The target is arsenate reductase ArsC from Clostridia, and the binder is a designed miniprotein of 75 residues.

Target sequence: MKIGYICIGNSCRSQMAEGLTNALENTDIEVYSAGTHPTMQVNPKAVKVMEEIGLDISMYRPKKLENIPDLDIVVTMGCGVECPMKLARYRIDWQIDDPVGKDIDFFRNTRNEIKNKVLDLLKQIEEGKYA
Starting binder sequence: GAEERAKRKIWRKANNARFKMVQRYYYDEYDDEDEYERKKKKLKKLFKRMKKAYKKGGSVKELKKYLKLIKKVAA

Computed backbone of the complex, before any changes:
Amino acid sequence: MKIGYICIGNSCRSQMAEGLTNALENTDIEVYSAGTHPTMQVNPKAVKVMEEIGLDISMYRPKKLENIPDLDIVVTMGCGVECPMKLARYRIDWQIDDPVGKDIDFFRNTRNEIKNKVLDLLKQIEEGKYA
Amino acid sequence: GAEERAKRKIWRKANNARFKMVQRYYYDEYDDEDEYERKKKKLKKLFKRMKKAYKKGGSVKELKKYLKLIKKVAA
């Protein structure tokens, strides 16, 4: 099963979602992330808040949608992404606020929100919702 | 290719081991704070070395050596 997390920059929300999904040890899931307009690097505040919970995403790289394979599930972060038909069998929009330009506490809240949504998604997959 | 996929998998396993240790200490209300802090410091050093080896094109064998050490400390 292939899951992809898509936001505009692929520097904050989608990178944190990729890191959290990988950490929750679903070995049957290949996890990807991409952006419609990828930035140069993962946002340093995202790296910091993920390190606080024991995850190092500093080696992750922002990438374009064309650089990831076709997906089973695409998850968007409320950025109005316009390419879901080519990329995925199922589409989910989490509508998570963009933390770019906000303080570290905003990033912590975003991380926690994404963690809860990742946990819910993995539970739904385990229960066969996306078979 | 295959070698790069293997290196990413080893890195992911190391990350997962540290993540699980951190979650256990905060959610299980672990009382031995001194032991936890010692483990944190050891893991920080091991991760720094592993990351450096990865960036310099370190072998799968070398990265697996770091993974074994990280799992032992995080246990």

Everything below about structure or binding was computed: a structure prediction model placed the two chains together, its scoring of the interface stood in for affinity, and nothing was measured in a laboratory.

The first variant changed the binder by Y54R, and what followed for predicted binding was impairment. Y54 sits on the binder's second helix, where its aromatic ring lay against M59, a methionine in a loop of the target. The model gave no dependable placement for R54, so its new contacts can't be read. A likely reason for the loss is that a charged arginine is a poorer partner for a nonpolar methionine than a tyrosine ring is. The starting design remained the current lead, with Y54 in place.

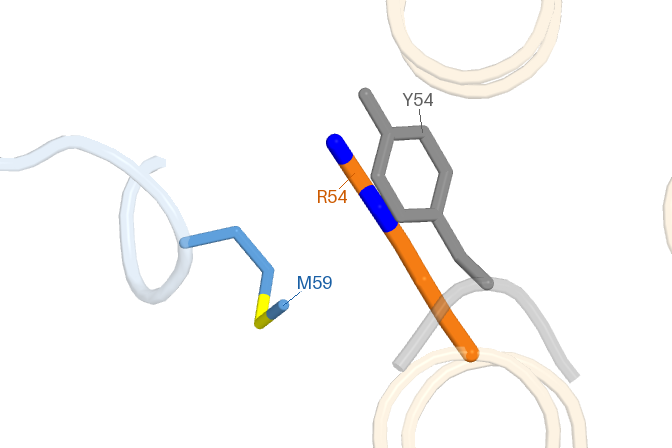
Close-up of Y54R, with the old side chain in gray, the new one in orange and the target's M59 in blue. The close-ups each come from a single predicted structure, whose polar contacts are dashed; only those that persist from model to model count as bonds in the text.

The next variant carried two mutations on the binder's first helix, R12K and F19K. Compared with the current lead, the pair was predicted to produce looser binding. In the lead, R12 rested on the target's N22, while F19 reached a nonpolar patch made by A23, L24, I53 and L55. Neither new lysine was placed with any confidence. Putting a charge where F19 had met greasy side chains probably hurt, but the mutations were made together, so the share owed to R12K is unknown. Neither was kept.

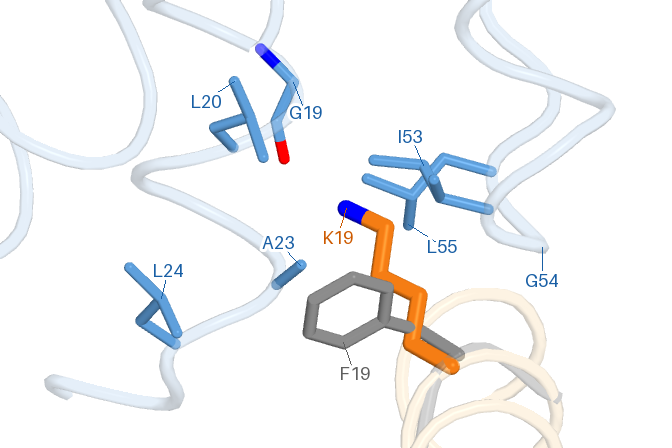
Close-up of F19K, laid onto the earlier design's pose, with the target's A23, L24, I53 and L55 among the residues drawn.

R18H came next, also on the first helix, and was predicted to render the binder less potent at binding the target than the current lead. The R18 side chain had hydrogen-bonded to the backbone of the target's G54 and lain against that same glycine, at the start of the loop that follows I53. The model could not settle on a position for H18. Histidine is shorter than arginine and mostly uncharged at neutral pH, so it may simply be less able to serve this spot, which has the acidic E51 close by. R18 stayed.

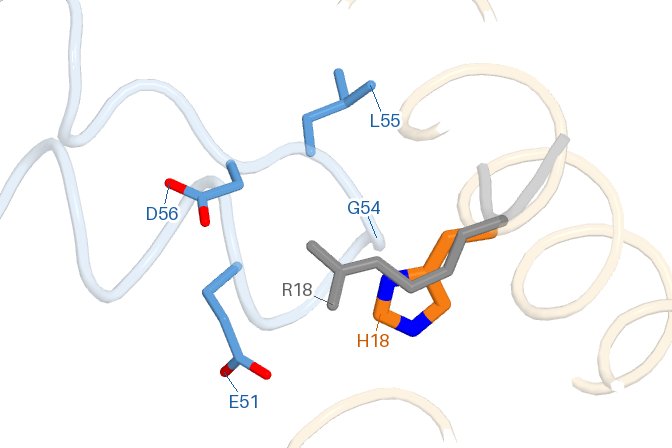
Close-up of R18H, with the target's E51, G54, L55 and D56 drawn.

With Y26E made, the binder was predicted to grip the target more tightly than the current lead did. Position 26 is on the first helix, but neither the original tyrosine nor the new glutamate held any lasting contact with the target. The mutation swaps a large aromatic side chain for a negatively charged one, and the contacts don't explain why that should help. Y26E was carried forward, making this variant the new current lead.

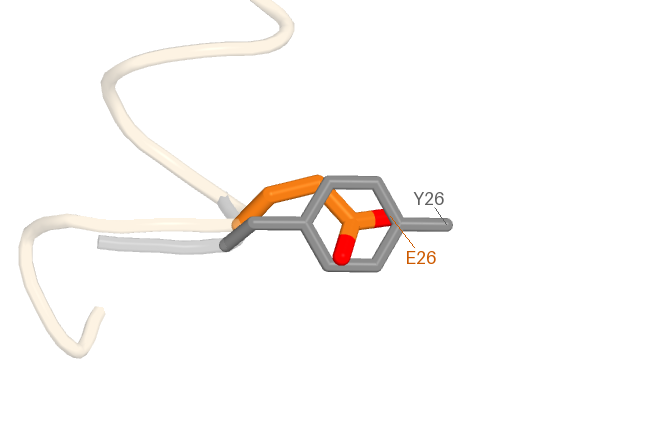
Close-up of Y26E, where no target residue is close enough to be drawn.

The following variant combined R8K and V22Y, both on the first helix, and was predicted to bind the target more tightly than the current lead. Residue 8 had no steady contact with the target as arginine and none as lysine. Position 22 did change: V22 had touched only the target's I53, whereas Y22 lay against E52, I53 and G54. A larger aromatic side chain can cover more surface than a small valine, which may account for the gain, although the two mutations were never separated. Both were carried forward into the new lead.

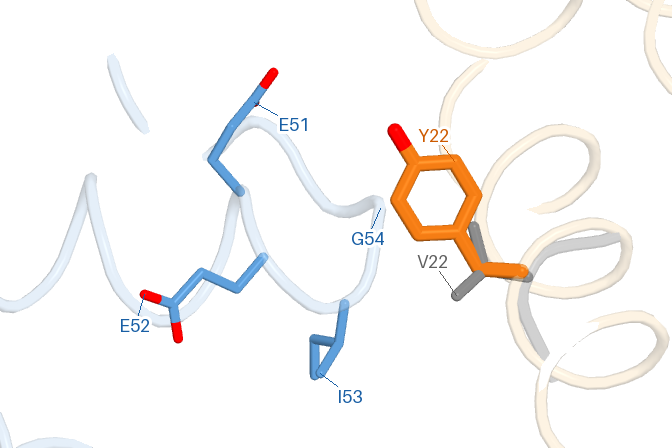
Close-up of V22Y, with the target's E51, E52, I53 and G54 drawn.

F19L returned to the nonpolar patch under the first helix, and its predicted affinity decreased relative to the current lead. F19 had touched four target residues, A23, L24, I53 and L55; L19 kept only L24 and L55. Elsewhere, the side chain of the binder's N16 picked up a hydrogen bond to the backbone of A23, yet the overall prediction was still poorer. Leucine is nonpolar too, so the likely shortfall is size: it is smaller than phenylalanine and has no flat ring. F19 was retained.

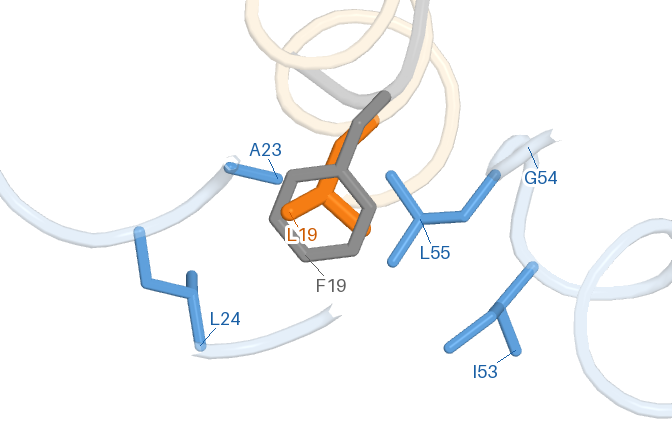
Close-up of F19L, with the target's A23, L24, I53, G54 and L55 drawn.

At the same position, the binder was then changed by F19T, and the result for predicted binding was severe impairment. The phenylalanine's contacts with A23, L24, I53 and L55 were the ones at stake, and the model found no reliable placement for the threonine. Threonine is much smaller than phenylalanine and carries a polar hydroxyl, so it probably can't fill the same nonpolar patch. The current lead stood unchanged.

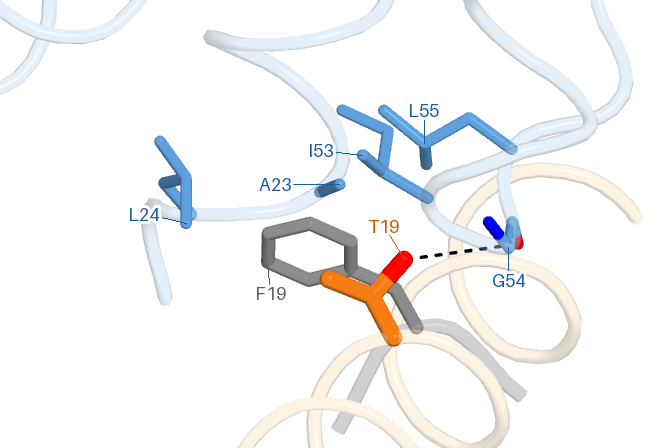
Close-up of F19T, with the target's A23, L24, I53, G54 and L55 drawn.

R18Y and F19Y were made together, and compared with the current lead they were predicted to produce looser binding. In the lead, R18 formed a salt bridge with the target's E51 as well as its hydrogen bond to the backbone of G54. Y18 kept a hydrogen bond to E51 and its contact with G54, but tyrosine has no positive charge with which to form the salt bridge. Y19 still touched A23, I53 and L55, lost L24, and gained a hydrogen bond to K115. The interface shifted elsewhere too: binder residues K8, N16 and K44 gained polar contacts, while W11 lost its contact with D56 and Y22 its contact with G54. More hydrogen bonds did not add up to a better prediction, and the blame can't be divided between the two mutations. Neither was kept.

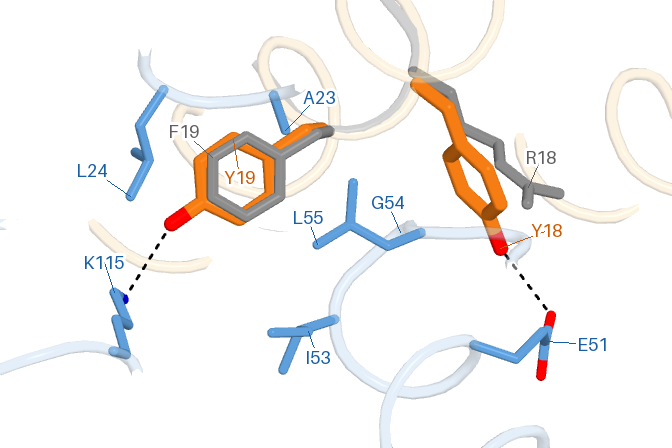
Close-up of F19Y and R18Y, with the target's A23, L24, E51, I53, G54, L55 and K115 drawn.

N15Q and Y22F, another pair on the first helix, were predicted to render the binder less potent at binding the target than the current lead. On paper little changed. Q15 kept the contacts of N15, touching L55 and D56 and hydrogen-bonding to the backbone of D56, and F22 touched the same E52, I53 and G54 as Y22. Away from the mutated positions, N16 gained a hydrogen bond to the backbone of A23, while R18 lost its salt bridge with E51. That lost pairing of opposite charges may have contributed, but which mutation disturbed it is unclear. N15 and Y22 both stayed.

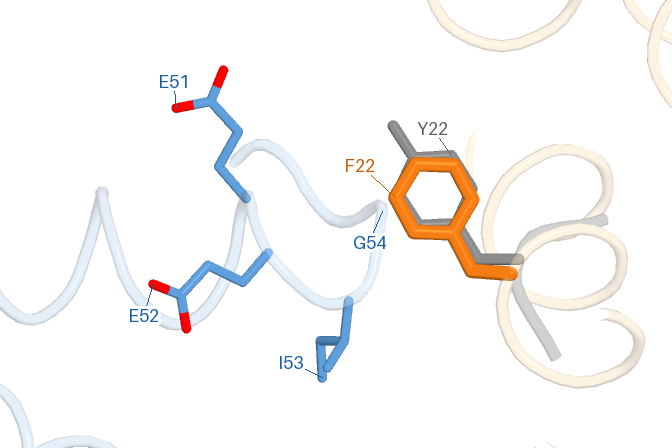
Close-up of Y22F, with the target's E51, E52, I53 and G54 drawn.

N15Q appeared again, this time with Y54F on the second helix. Once both were made, the binder was predicted to grip the target more loosely than the current lead did. Q15 again reproduced the contacts of N15 with L55 and D56, and F54 still lay against M59 as Y54 had. As in the previous variant, the salt bridge between the binder's R18 and the target's E51 disappeared, which may be part of the cost. N15Q is common to both pairs, which makes it a suspect, but it was never examined alone. The lead kept N15 and Y54.

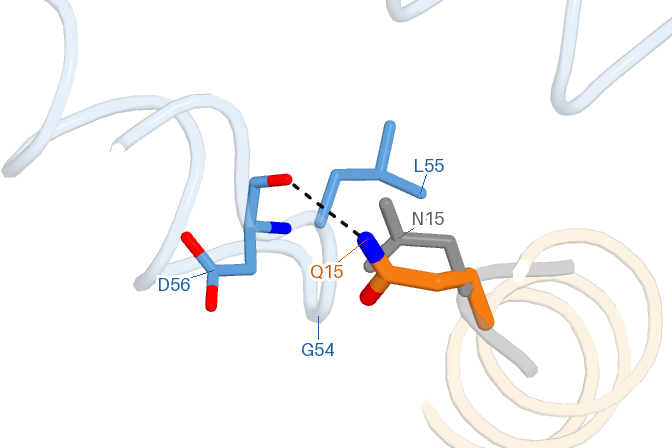
Close-up of N15Q, with the target's G54, L55 and D56 drawn.

Two mutations on the second helix, F47Y and Y54K, made up the next variant, which was predicted to bind the target far less tightly than the current lead. F47 had lain against the target's D56; Y47 did the same and added a hydrogen bond to it. At position 54, though, the tyrosine's contact with M59 dwindled to almost nothing with lysine. The binder's W11 also lost its contact with D56, and K55 its contact with M59. Replacing an aromatic ring with a charged, flexible chain beside a methionine is a plausible source of trouble, though the part played by F47Y can't be separated out. Both positions kept their original residues.

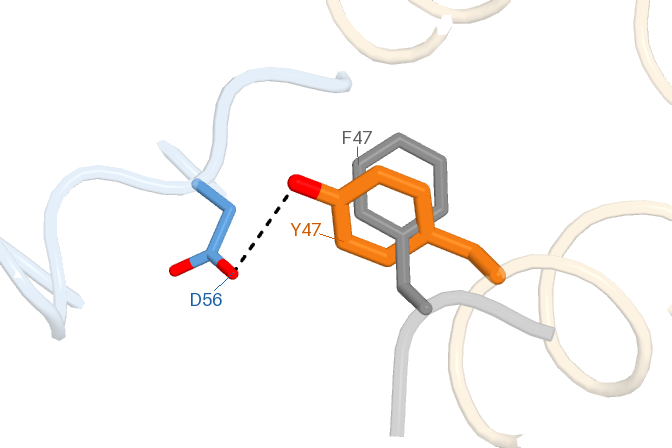
Close-up of F47Y, with the target's D56 drawn.

Y27D on the first helix and K55L on the second were made together, and predicted affinity increased relative to the current lead. Y27 had no steady contact with the target in that lead, and D27 had none either. K55 had lain against M59, and L55 did so as well. Leucine is nonpolar along its whole side chain while lysine ends in a charge, so leucine may be the better match for methionine. What Y27D contributed isn't visible in the contacts. Both mutations were carried forward, and this variant became the current lead.

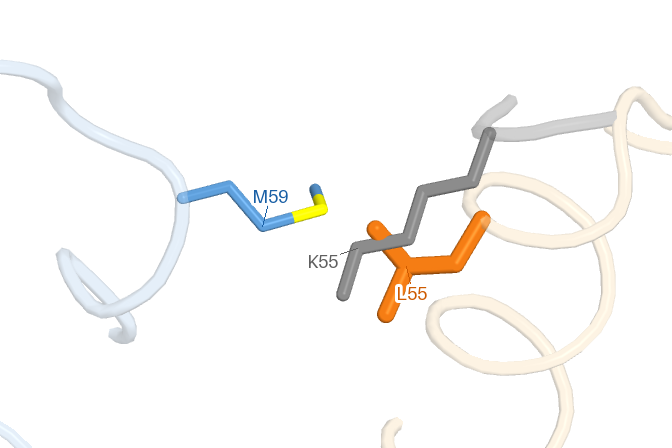
Close-up of K55L, with the target's M59 drawn.

The binder was next changed by K9R, on the first helix, and what followed for predicted binding was no net effect. Neither K9 nor R9 had a steady contact with the target. Both side chains are long and positively charged, so a neutral result is unsurprising for a swap made away from the interface. The lead kept K9.

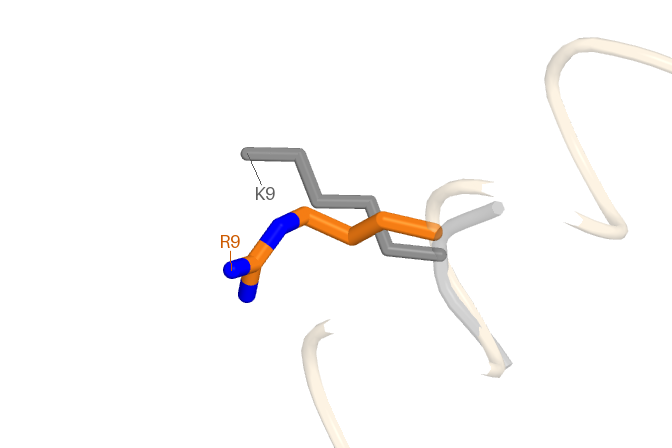
Close-up of K9R, where no target residue is close enough to be drawn.

F47M, on the second helix, was predicted to produce tighter binding than the current lead. In this lead F47 only grazed the target's D56, and M47 did no more than that. Around it, N16 gained a contact with A23, while W11 lost a hydrogen bond from its side chain to the backbone of D56. With one contact gained and another lost, the interface gives no clear reason for the improvement. F47M was carried forward in the new lead.

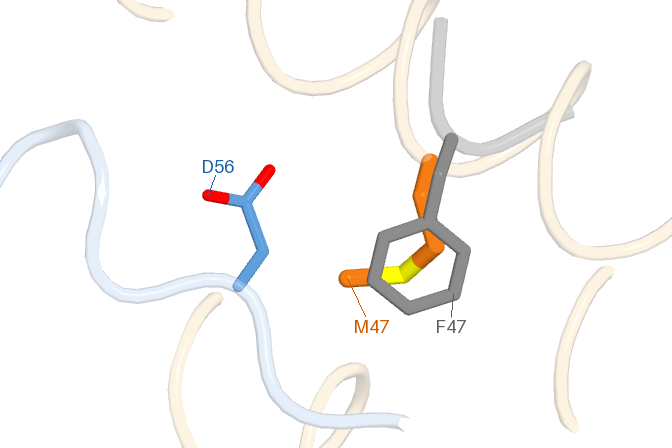
Close-up of F47M, with the target's D56 drawn.

Y54L was predicted to render the binder about as potent at binding the target as the current lead. The leucine lay against M59, as the tyrosine had. Both side chains offer a bulky, uncharged surface to the methionine, which probably explains why they looked interchangeable here. With no predicted advantage, Y54L was not adopted.

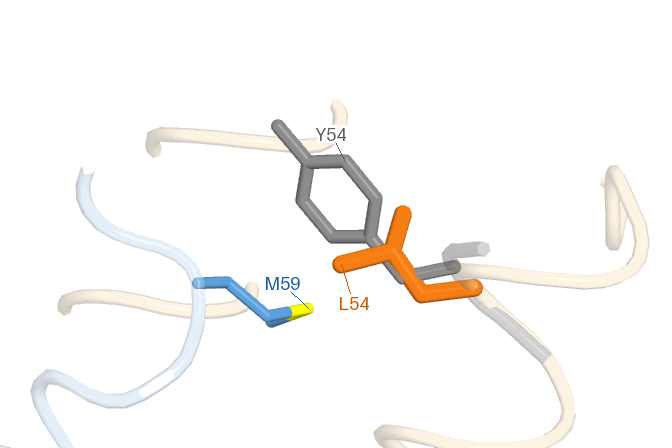
Close-up of Y54L, with the target's M59 drawn.

K9R was then made on the lead that now carried M47. Once again, the binder was predicted to grip the target about as tightly as the current lead did. Residue 9 remained out of steady contact with the target whether it was lysine or arginine, and the positive charge was preserved. K9 stayed.

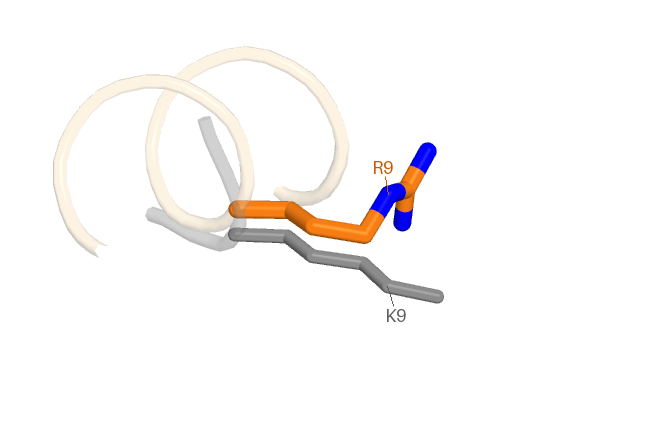
Close-up of K9R on the lead carrying M47, where no target residue is close enough to be drawn.

The variant with K9R and M21V, both on the first helix, was predicted to bind the target as well as the current lead. M21, like K9, had no steady contact with the target, and neither V21 nor R9 acquired one. Exchanging one nonpolar side chain for a smaller one at position 21 therefore left the modelled interface with little reason to change. Neither mutation was adopted.

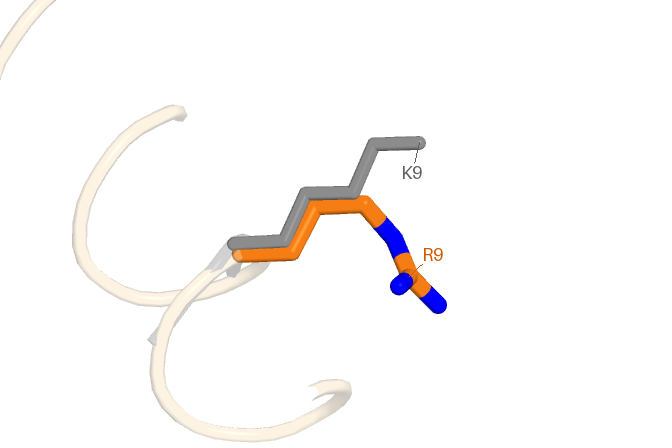
Close-up of K9R in the variant that also carried M21V, where no target residue is close enough to be drawn.

K9R was also paired with Y54L, and predicted affinity matched that of the current lead. R9 stayed clear of the target, and L54 lay against M59 just as Y54 did. The result agrees with what each mutation had shown alone: one keeps its charge away from the interface, and the other keeps a bulky nonpolar group on the methionine. The lead was left as it was.

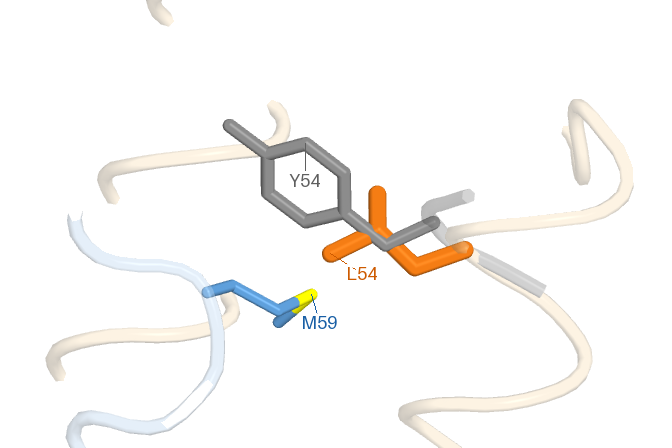
Close-up of Y54L in the variant that also carried K9R, with the target's M59 drawn.

The best design overall was therefore the variant that introduced F47M, which also carried R8K, V22Y, Y26E, Y27D and K55L. It was predicted to bind far better than the starting design, and the model was confident in its interface.

Final binder sequence: GAEERAKKKIWRKANNARFKMYQRYEDDEYDDEDEYERKKKKLKKLMKRMKKAYLKGGSVKELKKYLKLIKKVAA

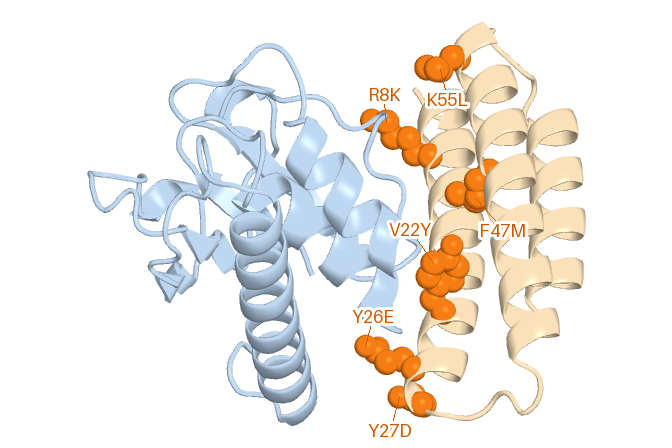
The whole final complex, with the target in pale blue, the binder in pale orange and the side chains that differ from the start shown as orange spheres.

What the predictions favor for this target is a first helix that does most of the work and a second that secures the loop around D56 and M59. The clearest requirement is at position 19, facing A23, L24, I53 and L55. Phenylalanine was the best choice there: leucine was predicted to be weaker and threonine much weaker, while lysine and tyrosine also fared worse, though each came with a second mutation. Position 22, beside E52, I53 and G54, seems to suit a large aromatic side chain, with tyrosine present in the best design; whether its hydroxyl matters is unsettled, because phenylalanine was examined only alongside N15Q.

Position 18 favors arginine, which can reach the backbone of G54 and pair its positive charge with E51. Histidine was predicted to be worse there, and so was tyrosine in a paired variant. At position 15, asparagine is the safer choice, since both variants with glutamine were predicted to bind less well even though the direct contacts survived. W11, R12, N16, Q23 and K51 also touch the target in the final model, but they were either never changed or, for R12, changed only in company, so their importance remains an inference from the contacts.

On the second helix, M59 wants bulky, uncharged company. Tyrosine and leucine looked equivalent at position 54, arginine was worse, and lysine was much worse in a variant that also changed F47. Phenylalanine there remains an open question, having been paired with N15Q. Leucine at position 55 fits the same pattern, with the reservation that it arrived together with Y27D.

The main things to avoid are charged side chains against M59, small or charged ones in the patch filled by F19, and the loss of positive charge at position 18. Two cautions apply as well. An extra hydrogen bond didn't guarantee a better prediction, and some gains, such as those from Y26E and F47M, came without an explanation in the contacts. Positions away from the target can still be worth varying, even though K9R made no predicted difference.